User: What surface does the binder have to cover? The target is a DUF1311 domain-containing protein from Alphaproteobacteria, and the binder is a nanobody, numbered sequentially along its chain.

Target: MIRKILAAALVAAPLSATSVLADADLGKEDSCKYQGQVMSAVQQARLDRVPQAQVEDTIRATSPDWPANFSNAIPQLTAHVYQMKRRDLKQYDLGEVFEAQCLENWEQIQTMKKNLADN

Starting nanobody: QVQLQESGGGLVQPGGSLRLSCAASGTSISLSDIGWYRQAPGKERELVASIIFFINTLYAESVEGRFTISRDNVKNTLYLQMNSLKPEDTAMYYCRDYNSGSWGQGTQVTVSS

Co-folded model of the target and the binder:
Amino acid sequence: MIRKILAAALVAAPLSATSVLADADLGKEDSCKYQGQVMSAVQQARLDRVPQAQVEDTIRATSPDWPANFSNAIPQLTAHVYQMKRRDLKQYDLGEVFEAQCLENWEQIQTMKKNLADN
Amino acid sequence: QVQLQESGGGLVQPGGSLRLSCAASGTSISLSDIGWYRQAPGKERELVASIIFFINTLYAESVEGRFTISRDNVKNTLYLQMNSLKPEDTAMYYCRDYNSGSWGQGTQVTVSS
């Protein structure tokens, strides 16, 4: 029987600024790798016929190896993947596609944000 | 061969709304970086809105909050919902598939009192 632990949700360990900042931000390669893994998990959930509303909980329950904040993308990716044509789901490895587009789009997204801000 | 066909333009009063469509063939928009551009008379073509990296939407500052880009992966169609239209939104609107570099023929939007 699973109980909610209300008091244990208060991890009051003070985070020093050096602890948060000393772990340099993930590089593009690692960030895109993890994002690809998240997309791969979403694709697998659809292939396994997980109901769309249950996908995020199902994936989080596997205790995935990626940093926890990457799971925040699951709802948006799920909405996209669950609307895709079945042919595309069977033909493409979405994890590989997502990682490759992450690498390509990393610079493009920064360039587009800069261009929009300068306008 | 990628083909893009825009529709839904027209004449509208300021404050009005229009919904543009871009029907795509020869590519799957669910896997493509794709977006809307516009060209006003005497001006260069400019980016209005795009969807890249599957789900990331980007908007020109001049349209943010008024325009919404979306797509229907089943119909293979890109949309631009344009609300609170202003005379300065008057332009020819084009969709572009970034992967192929293809452009549509364009659809005219005219906002005039």

Advisor: The surface in question is mostly helical, with some loop residues, though the starting nanobody has no reliable placement on it. Every structure and binding effect here is predicted by computation rather than measured.

User: Does I55L, in CDR2, hurt the nanobody's binding?

Advisor: Yes, it is predicted to hurt. Leucine keeps the size and greasiness of isoleucine but moves the branch outward. Neither version docks convincingly, so no contact explains the loss.

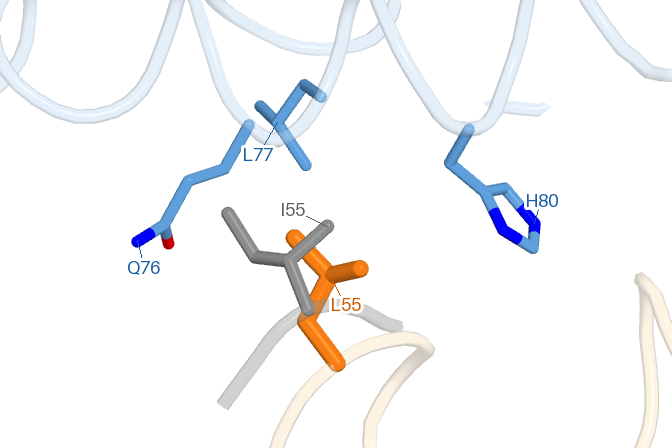
I55L near the target's Gln76, Leu77 and His80, with the old side chain gray, the new one orange and target residues blue. The close-ups each come from a single predicted structure, whose polar contacts are dashed; the text follows the consensus of the predictions, so the two can differ.

User: Does F54S, next door, improve binding, or is it a liability?

Advisor: It's a predicted liability. Serine trades a large aromatic surface for a small polar group, which may leave less to bury, but both poses are too uncertain to tell.

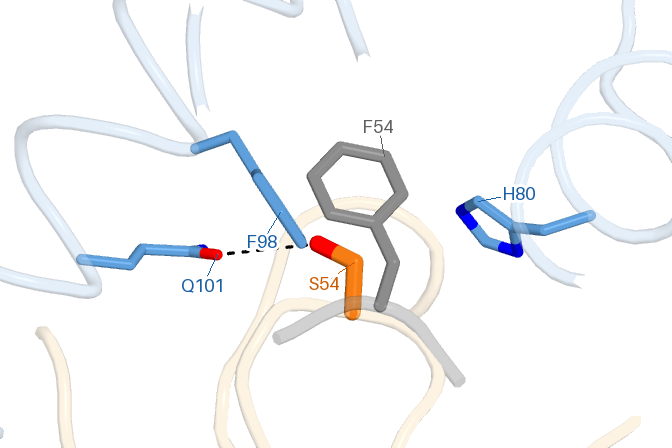
F54S with the target's His80, Phe98 and Gln101, the old binder laid onto the new pose.

User: Rate I55K as a modification to binding.

Advisor: Most likely harmful, by the prediction. A flexible, charged side chain replaces a compact hydrophobic one, again without a dependable pose to interpret. The starting sequence remains the best design so far.

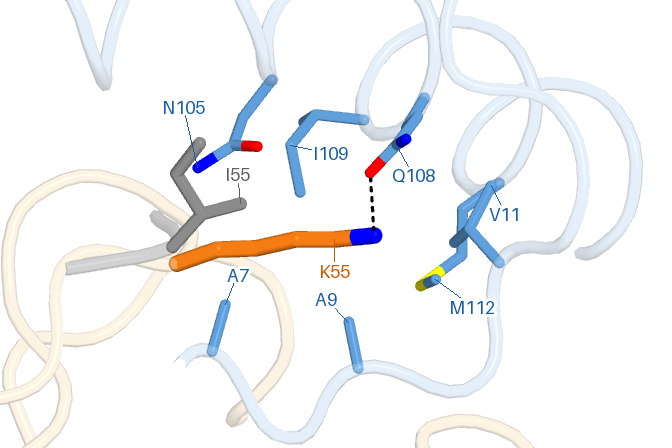
I55K with target residues including Asn105, Gln108, Ile109 and Met112, the old binder laid onto the new pose.

User: Does L31V, in CDR1, hurt binding?

Advisor: No, it is predicted to help greatly, and the nanobody now has a well-defined pose. Its Val31 rests against the target's Tyr92, while its backbone hydrogen-bonds to the target's Gln101. Valine branches right beside the backbone, which may suit this spot or steady the loop. This becomes the best design so far.

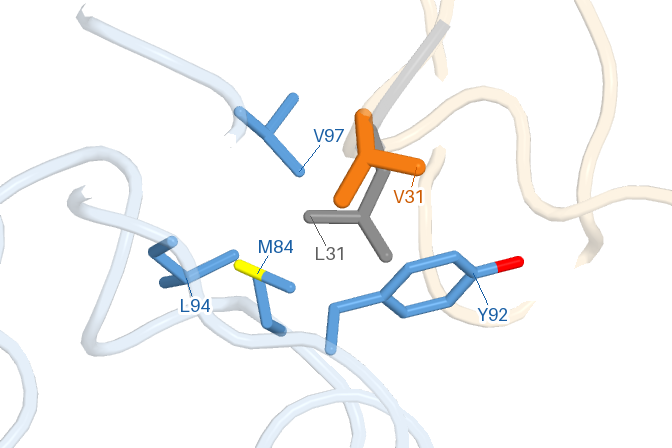
L31V with the target's Met84, Tyr92, Leu94 and Val97, the old binder laid onto the new pose.

User: Is T57M, in CDR2, an improvement or a liability?

Advisor: Neither; it's neutral in the prediction. The binder's Thr57 forms a backbone-to-backbone hydrogen bond with the target's Ala13, whereas methionine makes no lasting contact. That bond seems to matter little, and threonine stays.

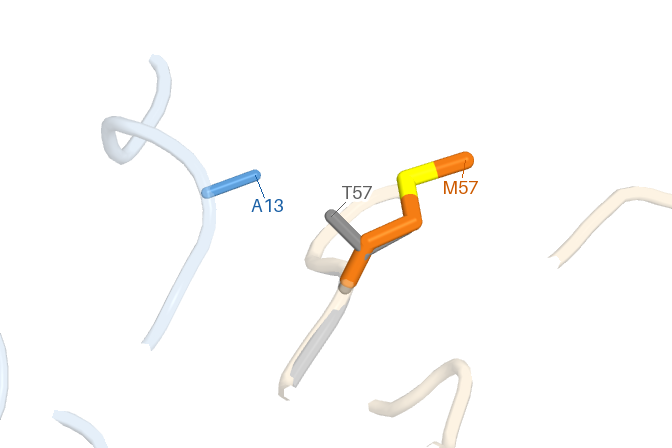
T57M beside the target's Ala13.

User: Rate V31T/I52T/F53Y/N56M.

Advisor: Very harmful to predicted binding, and the defined pose disappears. Beforehand, the binder's Val31 lies on the target's Tyr92, Ile52 on Asn105 and Gln108, and Asn56 on Met112. Its Phe53 nestles among Gln35, Phe98, Gln101, Cys102 and Ile109. Three replacements put hydroxyls into packed positions, which could be costly, but no single one can be blamed.

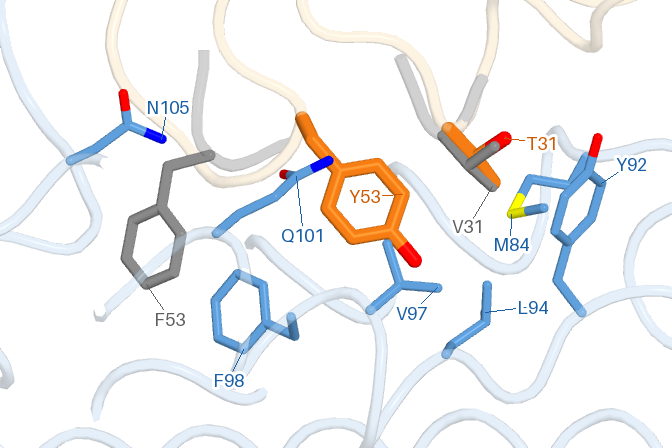
F53Y and V31T with target residues including Tyr92, Phe98 and Gln101, the variant laid onto the earlier design's pose.

User: Does S28N, in CDR1, hurt binding?

Advisor: Yes, modelled binding weakens. The binder's Ser28 hydrogen-bonds to the target's Asp88 and touches Tyr92; asparagine keeps only the bond. The nanobody shifts, bringing its Ile55 onto the target's Gln76 and Leu77 but taking its Leu47 off Leu10. The smaller serine probably fits this loop better.

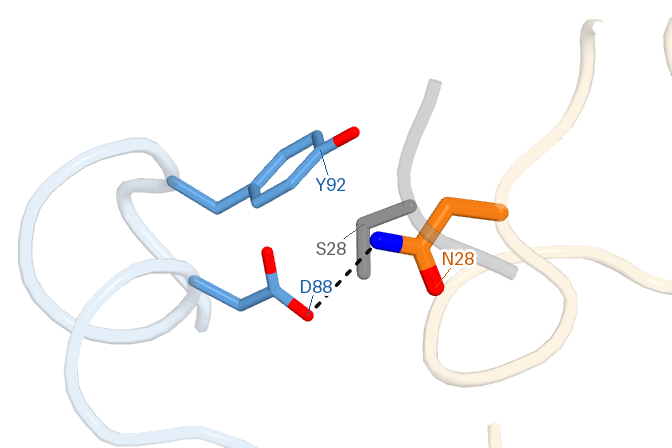
S28N beside the target's Asp88 and Tyr92.

User: Does S28K/S30Y/I52N/F53Q improve binding, or is it a liability?

Advisor: It's a large predicted liability, leaving no trustworthy pose. The contacts of the binder's Ser28, Ile52 and Phe53 are all at stake, as are those of Ser30, which touches the target's Met84 and bonds to His80 through its backbone. Enlarging both serines may crowd CDR1, but the four effects cannot be separated.

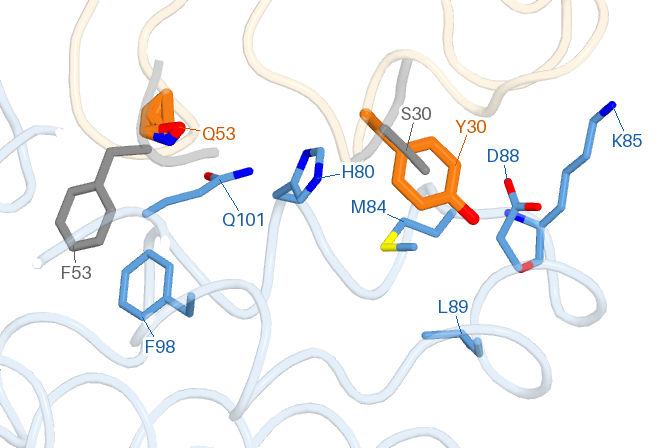
F53Q and S30Y with target residues including His80, Met84, Phe98 and Gln101, the variant laid onto the earlier design's pose.

User: Rate L58E, in CDR2.

Advisor: Probably harmful, according to the model. The binder's Leu58 lies against the target's Leu10, Gln108 and Met112, while glutamate offers just a hydrogen bond to Gln108. The pose moves: binder Ile55 reaches Gln76, but Leu47 leaves Leu10 and Phe54 loses its backbone bond to Gln101. The new bond apparently fails to repay the lost packing.

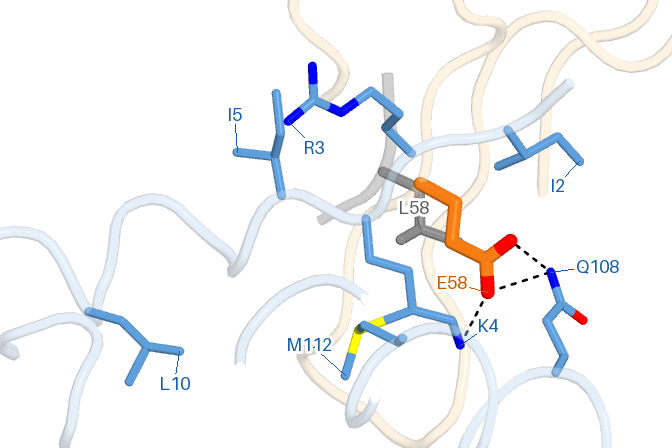
L58E with target residues including Lys4, Leu10, Gln108 and Met112.

User: Does V31I hurt binding?

Advisor: No, predicted binding is essentially unchanged. Despite a shift in pose, isoleucine keeps the contact with the target's Tyr92 and the backbone bond to Gln101. It is as large as the original leucine but branches like valine, suggesting that shape matters more than size here. Valine stays.

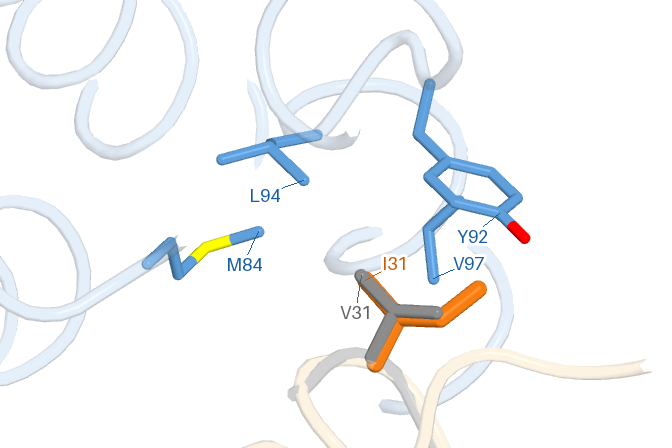
V31I with the target's Met84, Tyr92, Leu94 and Val97.

User: Is I52H an improvement or a liability?

Advisor: A severe liability, as computed. The binder's Ile52 sits against the target's Asn105 and Gln108, but histidine only grazes Asn105. The nanobody moves, its Asp33 losing Gln101 and Asn105 and its Leu47 losing Leu10. A flat, polar ring seems a poor substitute for compact aliphatic packing.

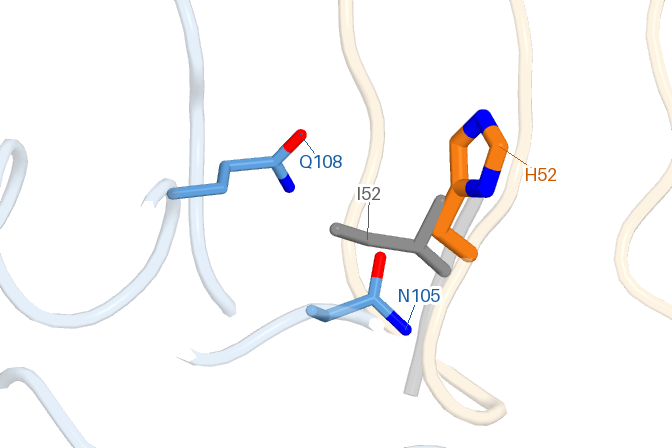
I52H beside the target's Asn105 and Gln108.

User: Rate D33Y, in CDR1.

Advisor: Most likely very harmful, the prediction says. The binder's Asp33 touches the target's Gln101 and hydrogen-bonds to Asn105, though it lies near the like-charged Glu104. Tyrosine removes that repulsion but merely leans on Asn105. As the pose shifts, binder Ile55 gains Gln76 and Leu77, while Ile52 loses Gln108, Phe53 loses Gln35 and Leu47 loses Leu10. The ring is probably too bulky.

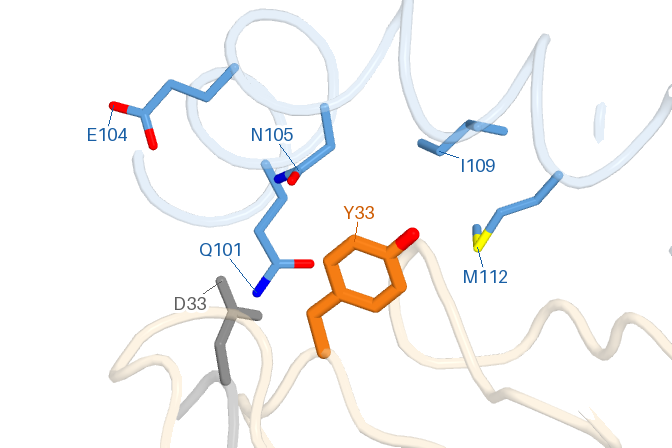
D33Y with target residues including Gln101, Glu104 and Asn105.

User: Does F54Y hurt binding?

Advisor: Yes, predicted binding falls sharply, and no reliable pose remains. The binder's Phe54 occupies a largely hydrophobic pocket formed by the target's Met39, His80, Leu94, Val97, Phe98 and Gln101. Tyrosine adds only a hydroxyl, so the pocket may lack room or a bonding partner for it.

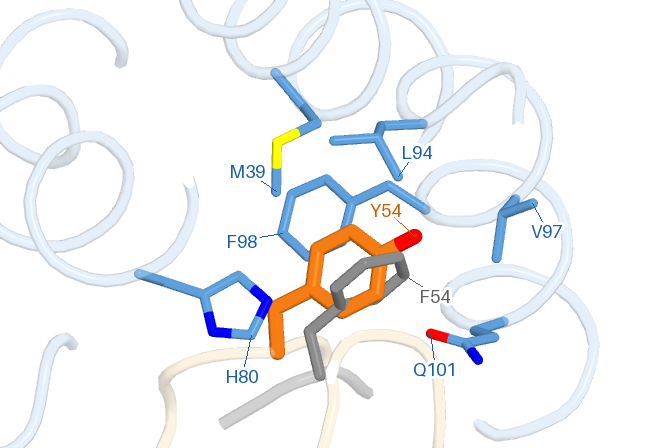
F54Y among the target's Met39, His80, Leu94, Val97, Phe98 and Gln101.

User: Does F53Q by itself improve binding, or is it a liability?

Advisor: It improves predicted binding. Glutamine keeps phenylalanine's packing against the target's Phe98, Gln101, Cys102 and Ile109, and adds hydrogen bonds to Gln35 and the backbone of Phe98. Its amide seems to satisfy polar groups that a phenyl ring cannot.

The pose adjusts: binder Ile52 gains Ile109, Ile55 trades His80 for Gln76 and Leu77, Leu47 leaves Leu10, and Phe54 loses its backbone bond to Gln101. This is now the best design so far, although the same replacement appeared in a poorly performing combination.

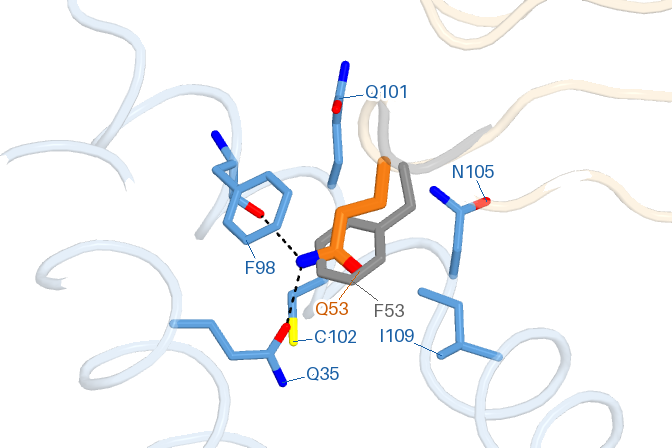
F53Q with target residues including Gln35, Phe98, Gln101 and Cys102.

User: Rate I29L/D33N/L58D/Y59I.

Advisor: Most likely beneficial, by the prediction, so all four are carried forward. The binder's Asp58 gives up leucine's contacts with the target's Gln108 and Met112 and forms a salt bridge with Lys4, which the earlier glutamate does not make. Asn33 removes the like charge near Glu104, though it only brushes Gln101 and Asn105, where aspartate forms hydrogen bonds. Binder positions 29 and 59 make no stable contact before or after.

Elsewhere, the framework's Asn73 gains hydrogen bonds to the target's His80 and packing on Met84, while binder Ser30 loses a bond to Asp88. Better charge matching is a plausible explanation, but no replacement can be credited alone.

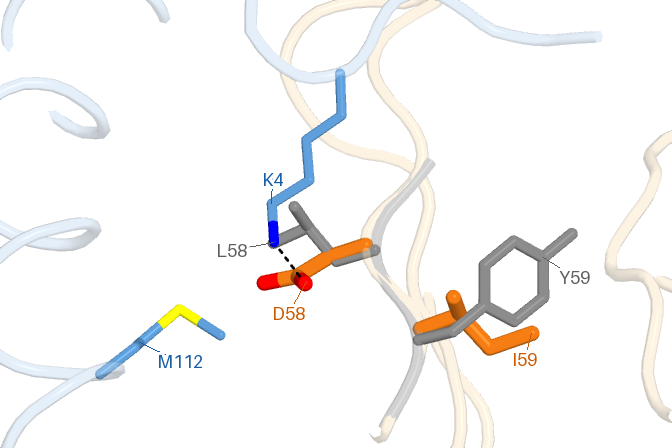
L58D and Y59I with the target's Lys4 and Met112, the old binder laid onto the new pose.

User: Does the reversal Q53F hurt binding?

Advisor: Yes, the modelled loss is large. Phenylalanine still fits against the target's Phe98, Gln101 and Cys102 and reaches Ile109, but both of glutamine's hydrogen bonds vanish. Binder residues 52, 55 and 56 pick up contacts, while Ile55 leaves Leu77 and Asn73 loses Met84 and its bond to the His80 backbone. This supports the inference that the amide matters.

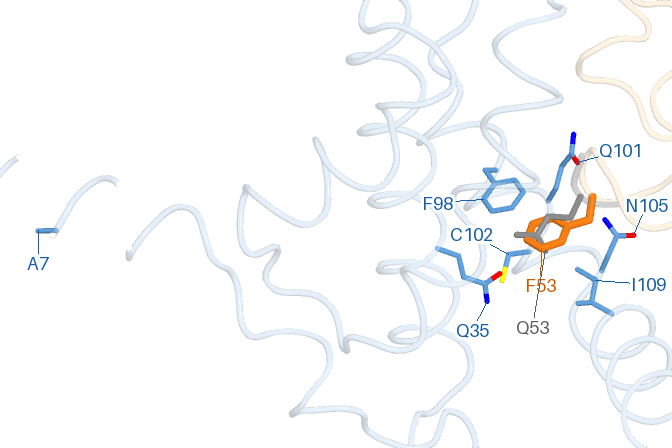
Q53F with target residues including Gln35, Phe98, Cys102 and Ile109.

User: Is I55F an improvement or a liability?

Advisor: It's a predicted liability. Phenylalanine keeps isoleucine's contacts with the target's Gln76 and Leu77 and adds His80 and Phe98, and binder Asn56 gains Ile109 and Met112. However, binder Phe54 loses Leu94, and Asn73 loses Met84 and the His80 backbone bond. The ring may unsettle its neighbours. With leucine and lysine also faring worse earlier, isoleucine's particular shape seems preferred.

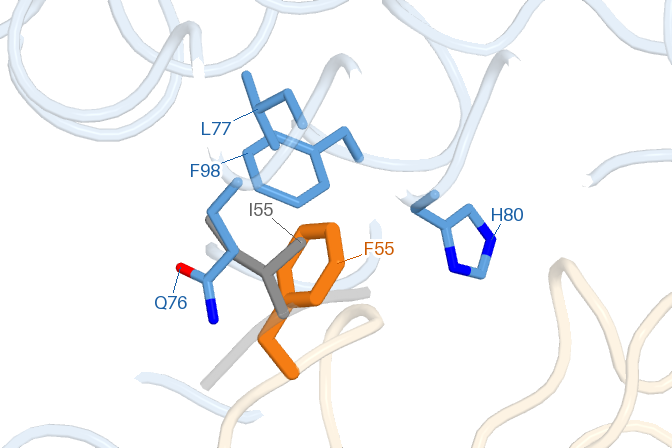
I55F with the target's Gln76, Leu77, His80 and Phe98.

User: Rate S30K.

Advisor: Very harmful in the prediction, with no convincing pose left. The binder's Ser30 sits against the target's Met84, its backbone bonded to His80. Lysine might seem a partner for the target's nearby Asp88, but such a close approach probably leaves no room for a long side chain.

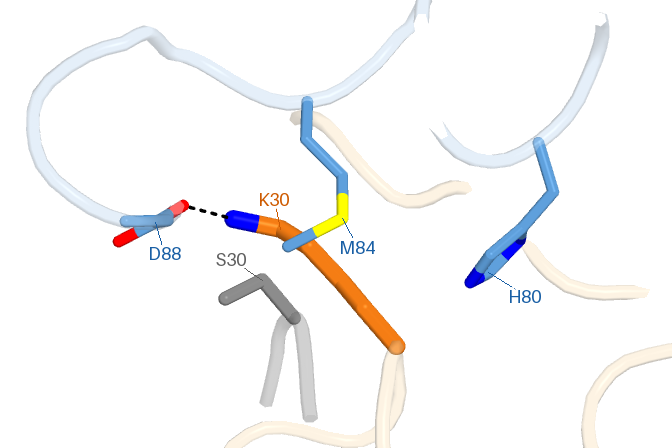
S30K near the target's His80, Met84 and Asp88.

User: Does F54W hurt binding?

Advisor: Yes, it is predicted to hurt badly. Tryptophan touches the same pocket residues as phenylalanine and even hydrogen-bonds to the target's Gln101. Yet the pose shifts: although binder Ile55 gains His80, Gln53 loses Gln101 and its bond to the Phe98 backbone, and Asn73 leaves Met84. The larger ring apparently fits only at the expense of other contacts.

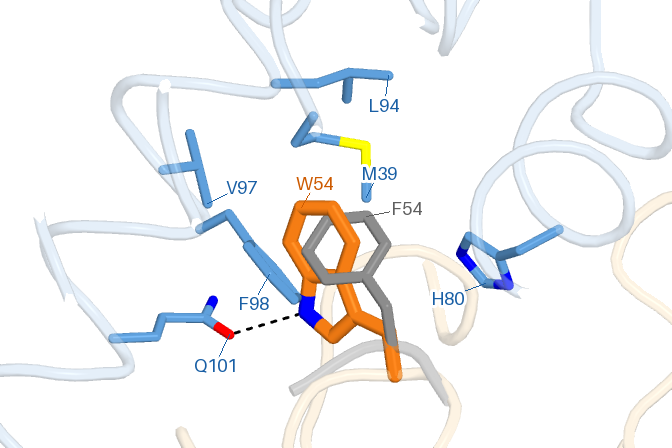
F54W among the target's Met39, His80, Leu94, Val97, Phe98 and Gln101.

User: Which design is best overall, and what does this target want from a binder?

Advisor: The best carries I29L/L31V/D33N/F53Q/L58D/Y59I. It has a confidently modelled interface and far better predicted binding than the start.

Final nanobody: QVQLQESGGGLVQPGGSLRLSCAASGTSLSVSNIGWYRQAPGKERELVASIIQFINTDIAESVEGRFTISRDNVKNTLYLQMNSLKPEDTAMYYCRDYNSGSWGQGTQVTVSS

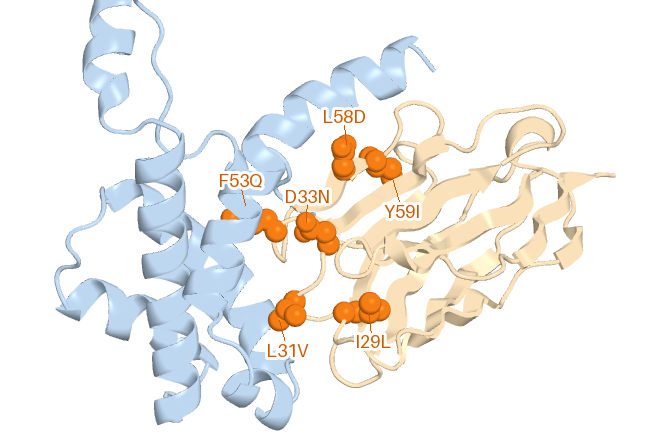
The whole final complex, with the target pale blue, the binder pale orange and side chains that differ from the start as orange spheres.

Advisor: In CDR2, the predictions favor Phe54 in the pocket lined by the target's Met39, Leu94, Val97 and Phe98, and Gln53 bonding to Gln35 and the Phe98 backbone. They favor isoleucines on either side, at 52 against Asn105 and at 55 against Gln76 and Leu77.

In CDR1, they favor valine or isoleucine at 31 against the target's Tyr92, with small serines at 28 and 30 beside Asp88 and Met84. The framework's Arg71 and Asn73 add hydrogen bonds to the target's His80, though neither is varied. Binder Asn33 and Asp58, the latter paired with the target's Lys4, have support only as part of a group.

The predictions argue against extra bulk at binder positions 28, 30, 33 and 55, histidine at 52, and serine, tyrosine or tryptophan at 54. They favor close fit and well-placed polar partners over added contacts that displace the neighbours.